Researcher: One arginine on the target faces both an aspartate and another arginine on our 87-residue minibinder. The target is a bacterial co-chaperone DjlA N-terminal domain-containing protein, possibly just one domain of it.

Target sequence: MEKNEFKKLLFKVAFCTMACDGHIDEREIDEMKMMDKKTSFFHDIDLSEELSELISELDKNGVQIINDLFKTLKDNILNPIQELIILEVALRIINADDKHDENEIKFIHFLRANLKLHDKEIVDRFGEINILHTSSTKNVVREGNKRDFTKDLTLPKLSEIKKINFDLK

Starting binder: NEEDESGLTDDEKFSLLDVKDSIQNLEYFVERIKKKSKKQKLYLVKWAEGARNRAVKLKALIGKKYTLLSRHIKIIDKLKDKIKKSL

Co-folded model of the target and the binder:
Amino acid sequence: MEKNEFKKLLFKVAFCTMACDGHIDEREIDEMKMMDKKTSFFHDIDLSEELSELISELDKNGVQIINDLFKTLKDNILNPIQELIILEVALRIINADDKHDENEIKFIHFLRANLKLHDKEIVDRFGEINILHTSSTKNVVREGNKRDFTKDLTLPKLSEIKKINFDLK
Amino acid sequence: NEEDESGLTDDEKFSLLDVKDSIQNLEYFVERIKKKSKKQKLYLVKWAEGARNRAVKLKALIGKKYTLLSRHIKIIDKLKDKIKKSL
């Protein structure tokens, strides 16, 4: 995957992680802004334009934006470091407060299930993290149609999405 | 700087950027360590250990071509110690 396409993918991962519980928390917005400021994750991407495209996709497709993210992961060749960075972005958003919302836990389990990483690679980078444990991931993904991640989701309203402001950068 | 990296492959440059990003992230979290919970701090110690391990592995591969990895490792160790002291 090309560098700019990967950076757009990372931003979409951050967006979907924040949105998956139907409410965008200010602490998650602050974490995303700090990733932009303190890492190379989103460098050279027009985040205002990218956010507008994601909002348009949300308006057109609703919760399918999340299934489209998972399809993009399946359809592209990512190296192990890229896959670990995808997990890191999601983990940083989830850990922006001390709470682990049920939908955020389910989202990261589905995200991990779409990656080719071995548990050793995850442990080497992040340490042992209960929410990323393989048995937990397999249980969430293997549960029948009741585990369709998007089935009971309510995405955030546009007023909450407007809290995300990258124009000053 | 970029000239110091001129002899590196694209994969080596990406691995080095990953180490540098990890350092910037750890610096950010250490600046705000008083606002982090004990659970979050234990998490950050593990992330610092992971960053250190990657920097050591990368030094074994490219240390003759890129000489700043010893400095990067020392910075990570200092940041990890600051997080541990805050527990």
């Amino acid at each position: 995957m090309e560098k700019n396409e990967f950076k757009k993918l990372l931003f979409k991962v951050a967006f979907c992680t924040m949105a998956c519980d139907g409410h965008i928390d200010e602490r998650e917005i602050d974490e995303m802004k700090m990733m932009d400021k303190k890492t190379s994750f989103f460098h050279d991407i027009d985040l205002s334009e990218e956010l507008s495209e994601l909002i348009s996709e949300l308006d057109k497709n609703g919760v399918q934006i999340i299934n489209d993210l998972f399809k993009t992961l399946k359809d592209n060749i990512l190296n192990p470091i890229q896959e670990l960075i995808i997990l890191e972005v999601a983990l940083r958003i989830i850990n922006a407060d001390d709470k682990h919302d049920e939908n955020e836990i389910k989202f990261i389990h589905f995200l991990r299930a779409n990656l080719k990483l071995h548990d050793k690679e995850i442990v080497d980078r992040f340490g042992e993290i209960n929410i990323l444990h393989t048995s937990s991931t397999k249980n969430v993904v293997r549960e029948g149609n009741k585990r369709d991640f998007t089935k009971d989701l309510t995405l955030p309203k546009l007023s909450e999405i407007k809290k995300i402001n990258f124009d000053l950068k | 700087n970029e000239e110091d990296e001129s002899g590196l492959t694209d994969d080596e440059k990406f691995s080095l950027l990953d180490v540098k990003d990890s350092i910037q992230n750890l610096e950010y979290f250490v600046e705000r360590i008083k606002k982090k919970s004990k659970k979050q701090k234990l998490y950050l110690v593990k992330w610092a250990e992971g960053a250190r391990n990657r920097a050591v592995k990368l030094k074994a591969l490219i240390g003759k071509k890129y000489t700043l990895l010893s400095r990067h490792i020392k910075i990570i160790d200092k940041l990890k110690d600051k997080i541990k002291k805050s527990l």

Modeller: That is target R125, which forms a salt bridge with binder D18 and lies against binder R54. All structures and effects on binding here are a prediction model's presumably reasonable guesses, not measurements.

Researcher: What does F14→V do in the binder's first helix?

Modeller: It ranks far lower than the start. F14 rests against target I81, Q82 and I85, and a short, branched valine may cover that largely nonpolar patch poorly. The variant has no reliable pose, so this is an inference.

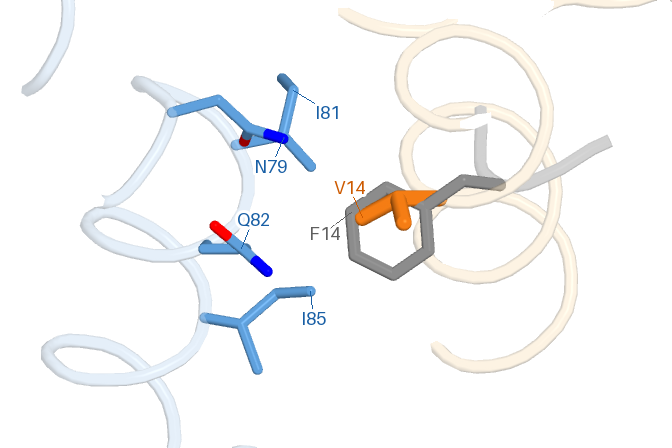
F14→V near target I81, Q82 and I85, with the old side chain gray, the new one orange and target residues blue. Only one of the repeated predictions is pictured each time, with dashes for its possible hydrogen bonds; the discussion ignores those that don't recur across predictions.

Researcher: And F29→K, further along that helix?

Modeller: Predicted binding is weaker. F29 lies against target R92, and an aromatic face suits arginine's flat, charged group. Lysine would bring a like charge there, although its placement is uncertain.

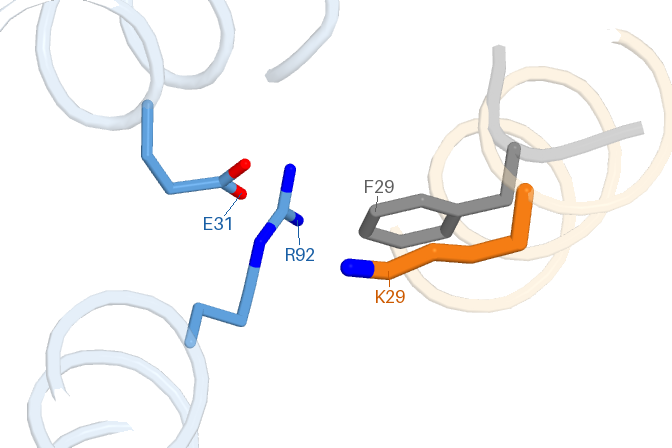
F29→K beside target E31 and R92.

Researcher: What about its neighbor, with Y28→I?

Modeller: The calculation disfavors it. The tyrosine contacts target M34. Isoleucine is hydrophobic too, but its branching near the backbone may fit badly here. No dependable pose confirms that.

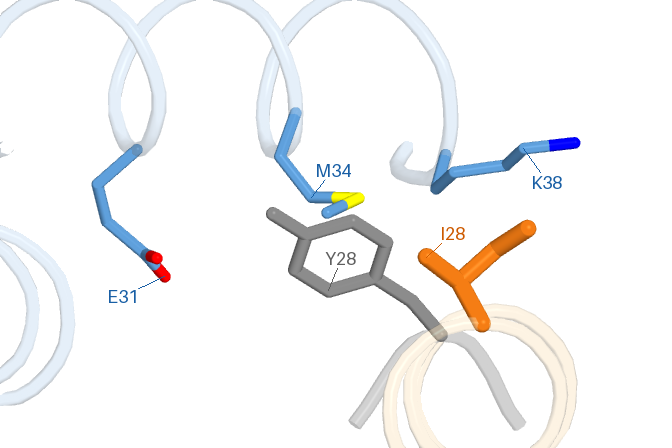
Y28→I with target E31, M34 and K38.

Researcher: How does R54→Y fare in the second helix?

Modeller: It is predicted to be strongly deleterious. Binder R54 leans on target R125 despite their like charges. Tyrosine removes that apparent repulsion, yet the binder can no longer be placed with confidence.

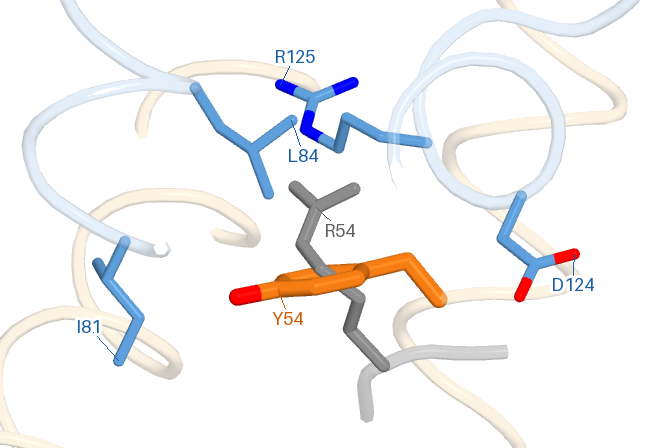
R54→Y near target I81, D124 and R125.

Researcher: And a larger ring, R54→W?

Modeller: This variant ranks far lower too, again without a trustworthy pose. Arginines can stack on one another, and perhaps neither bulky ring reproduces that fit against target R125. The binder keeps R54.

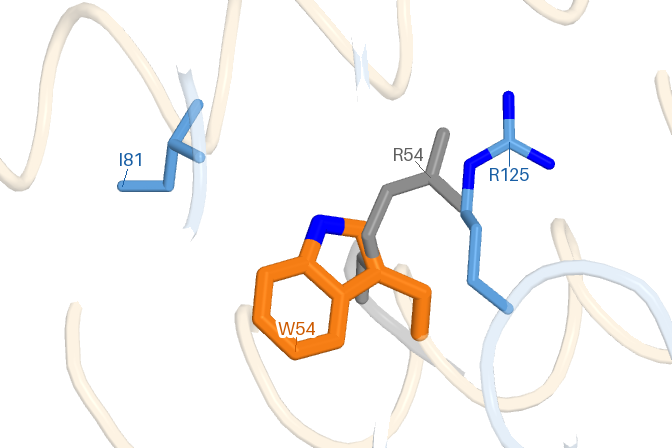
R54→W beside target I81 and R125.

Researcher: What happens with Y43→I, earlier in the second helix?

Modeller: The modelled interface improves greatly, and this becomes the current lead. Tyrosine touches target N95 and I129, whereas isoleucine keeps only N95. Meanwhile, binder K46 gains a hydrogen bond to the backbone of target E128. The smaller side chain may let the helix settle better against that loop.

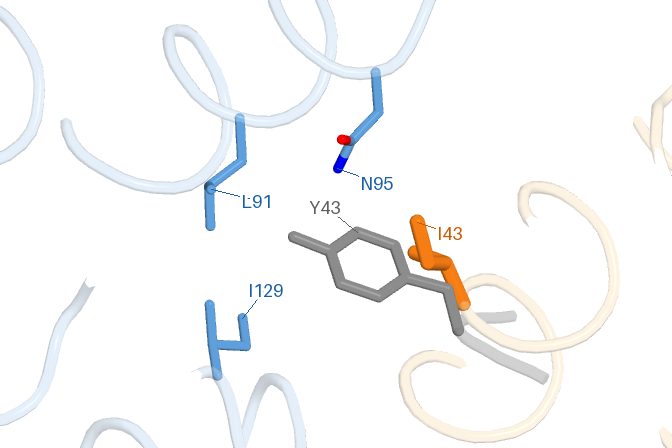
Y43→I among target L91, N95 and I129.

Researcher: With I43 in place, what does K46→T do a turn away?

Modeller: It ranks lower than the current lead. Lysine reaches target G127 and donates the hydrogen bond to E128, while threonine only grazes target R125, F126 and G127. Binder Q40 also loses its bond to the backbone of target N95. Threonine is probably too short to span the gap.

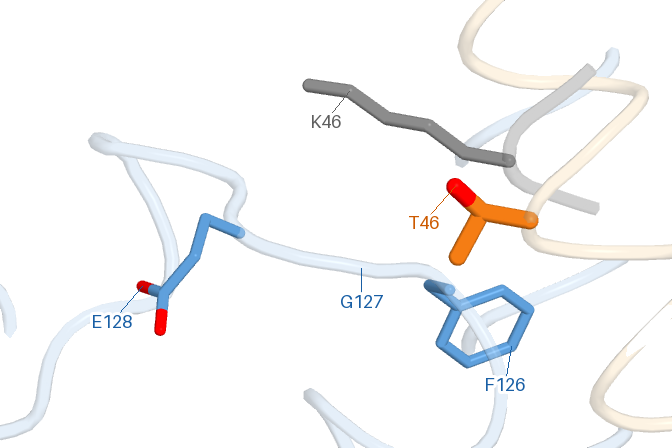
K46→T alongside target F126, G127 and E128.

Researcher: And G50→N, in the same helix?

Modeller: Predicted binding is much weaker. Glycine just brushes target D124 and R125, and the asparagine variant has no convincing pose. There may be no room for its side chain where the helix passes the target.

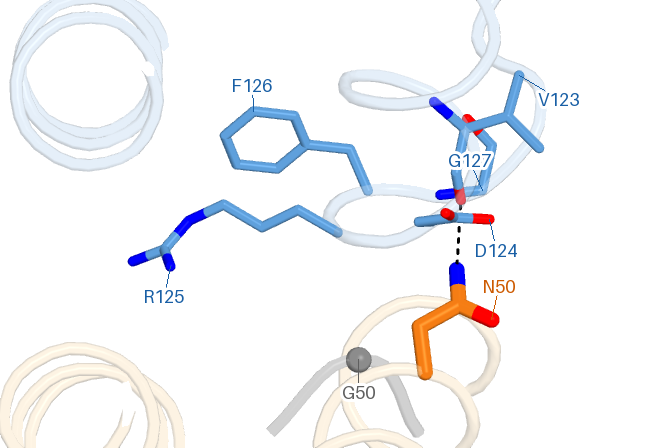
G50→N facing target residues V123 through G127.

Researcher: Back in the first helix, how does D21→N do?

Modeller: The calculation strongly disfavors it. D21 sits against target T39 and S40, hydrogen bonding to both the backbone and side chain of S40. Asparagine is similar in size, but loses the charge and swaps an acceptor oxygen for a donor group. That plausibly spoils the pairing, though the new pose is uncertain.

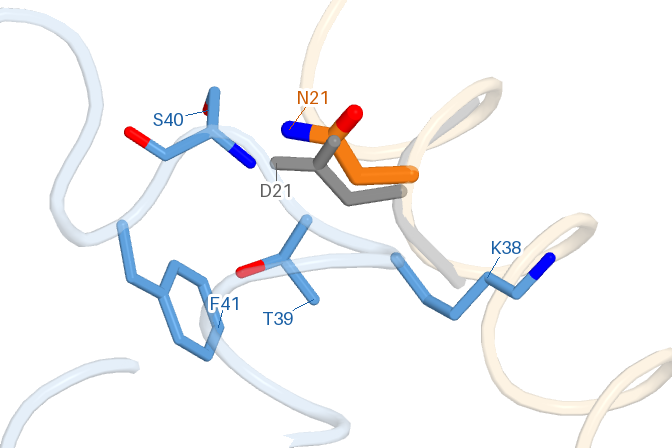
D21→N laid onto the earlier design's pose, near target T39, S40 and F41.

Researcher: What about Q24→A, one turn along?

Modeller: It is predicted to be beneficial and joins I43 in the current lead. Glutamine rests on target K38, which alanine hardly reaches, and binder K46 loses its hydrogen bond to target E128. These contacts don't explain the gain. Alanine's preference for helices might contribute.

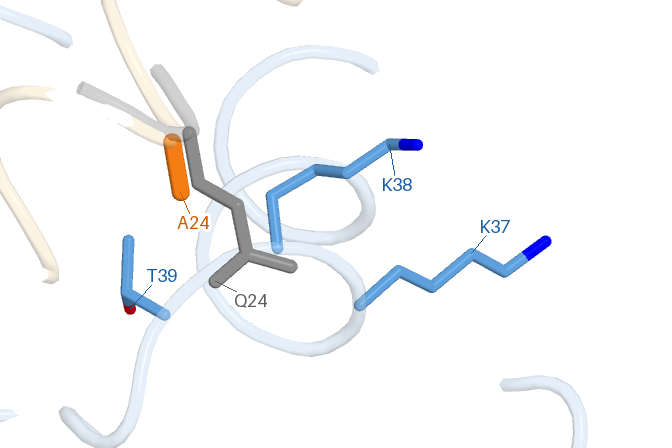
Q24→A beside target K37, K38 and T39.

Researcher: And L17→N, also in the first helix?

Modeller: The modelled interface deteriorates sharply. Leucine lies against target S40, while asparagine makes no lasting contact with the target. Although serine is polar, leucine may provide useful cover beside the hydrogen bonds it makes with binder D21.

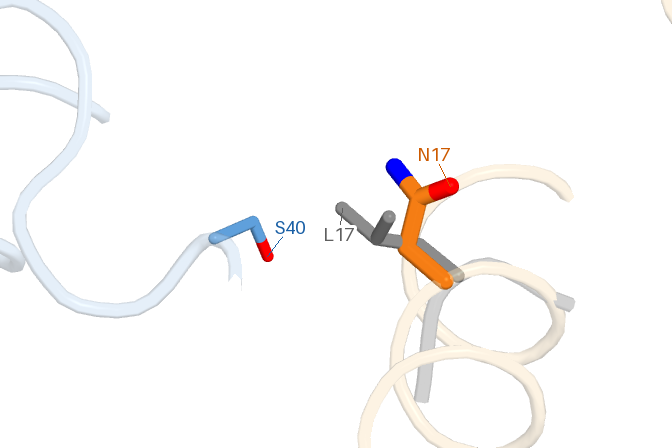
L17→N next to target S40.

Researcher: What does D21→N do now that the current lead carries A24?

Modeller: It again ranks far lower. Aspartate has the same hydrogen bonds to target S40, and asparagine again leaves the pose unresolved. Agreement across both backgrounds suggests that this loop prefers the carboxylate.

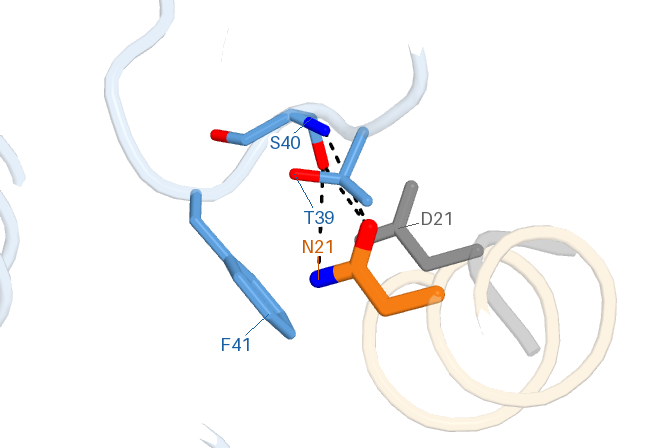
D21→N with target T39, S40 and F41.

Researcher: How about D18→L, a turn earlier?

Modeller: That is predicted to be highly deleterious. D18 touches target I81 and pairs with R125, though it also lies near the like charge of target E88. Leucine could suit I81 but cannot form the salt bridge, which may matter more. There is no reliable pose to check.

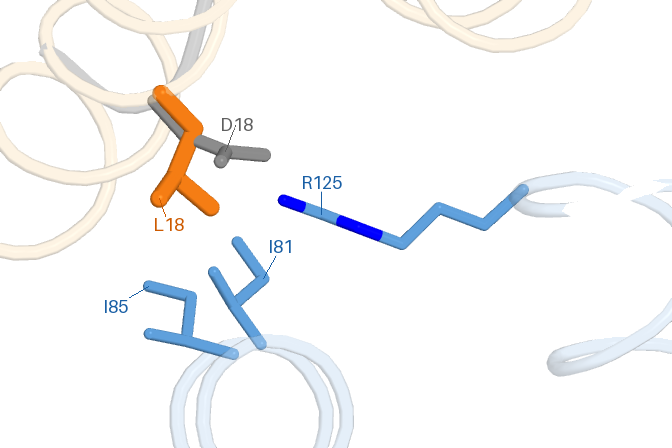
D18→L laid onto the earlier design's pose, near target I81, I85 and R125.

Researcher: What comes of Y28→G in that helix?

Modeller: Predicted binding is much stronger, and G28 is carried forward with I43 and A24. Tyrosine here contacts target M34 and K38, which glycine scarcely meets. However, binder D21 now packs against target F41, binder A24 against target K38, and binder N25 against target R92. Removing the side chain may let the helix seat more closely, despite glycine's usual cost to helix stability. The earlier isoleucine would have kept bulk in the way.

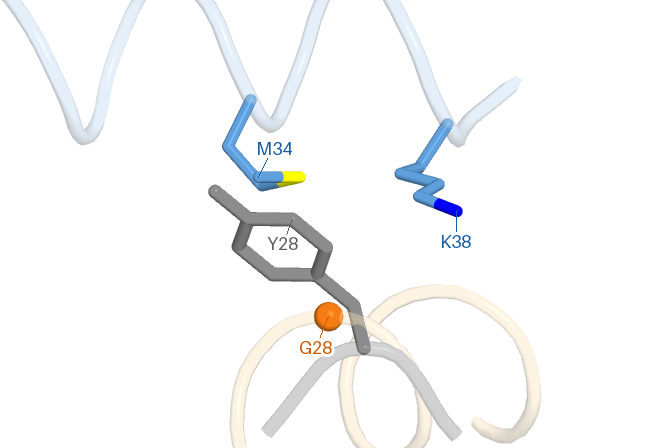
Y28→G beside target M34 and K38.

Researcher: And F14→S on this background?

Modeller: It is predicted to be about neutral, so the current lead keeps F14. The ring touches target I81 and Q82, while serine holds no steady contact. The contacts don't explain why serine is tolerated when valine fares so poorly. The intervening edits may reduce reliance on this patch, or valine's branching may be the trouble.

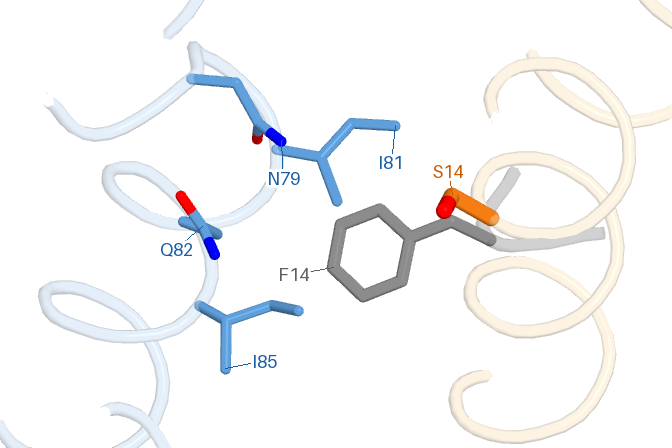
F14→S near target N79, I81, Q82 and I85.

Researcher: What does W47→H do in the second helix?

Modeller: It is heavily disfavored by the calculation. Tryptophan spreads across target E88, L91, R92 and F126, but histidine retains only F126. The smaller, more polar ring apparently cannot cover that surface, which can include the nonpolar stems of charged residues.

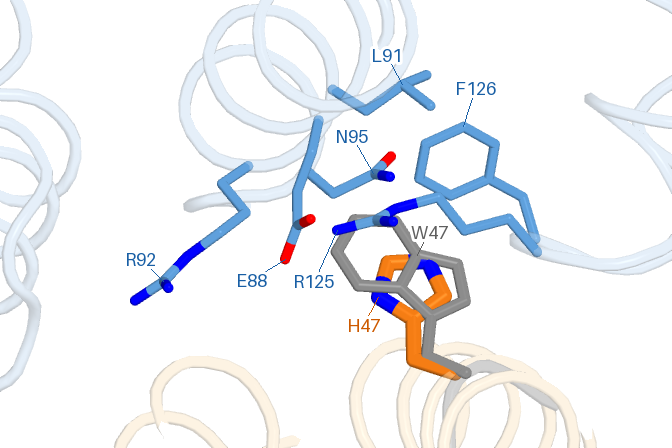
W47→H among target E88, L91, R92 and F126.

Researcher: Which design ranks highest overall?

Modeller: The one with Q24→A/Y28→G/Y43→I, which ranks far above the start and has a confidently predicted interface.

Its sequence is: NEEDESGLTDDEKFSLLDVKDSIANLEGFVERIKKKSKKQKLILVKWAEGARNRAVKLKALIGKKYTLLSRHIKIIDKLKDKIKKSL

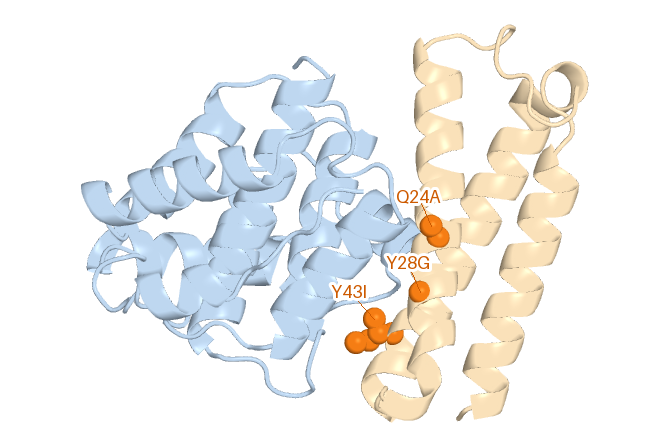
The final complex, with the target pale blue, the binder pale orange and the side chains that differ from the start as orange spheres.

Researcher: So what does this target want from a binder?

Modeller: On the binder's first helix, the predictions favor aspartate at 21 to hydrogen bond with target S40, leucine at 17 beside it, and aspartate at 18 to pair with target R125. On the second, they favor a broad tryptophan at 47, a long lysine at 46 reaching target G127, and arginine at 54 despite the nearby like charge. The final model also has binder N25 bonding to target E88 and R92, and binder E31 pairing with target K38, though no variant tests those positions.

Elsewhere the predictions favor less bulk: alanine at 24 and glycine at 28 opposite target K38 and M34, isoleucine over tyrosine at 43, and glycine at 50. The need for phenylalanine at 14 remains uncertain. They argue against asparagine at 17, 21 or 50, leucine at 18, lysine at 29, valine at 14, isoleucine at 28, shorter side chains at 46 or 47, and large aromatic rings at 54.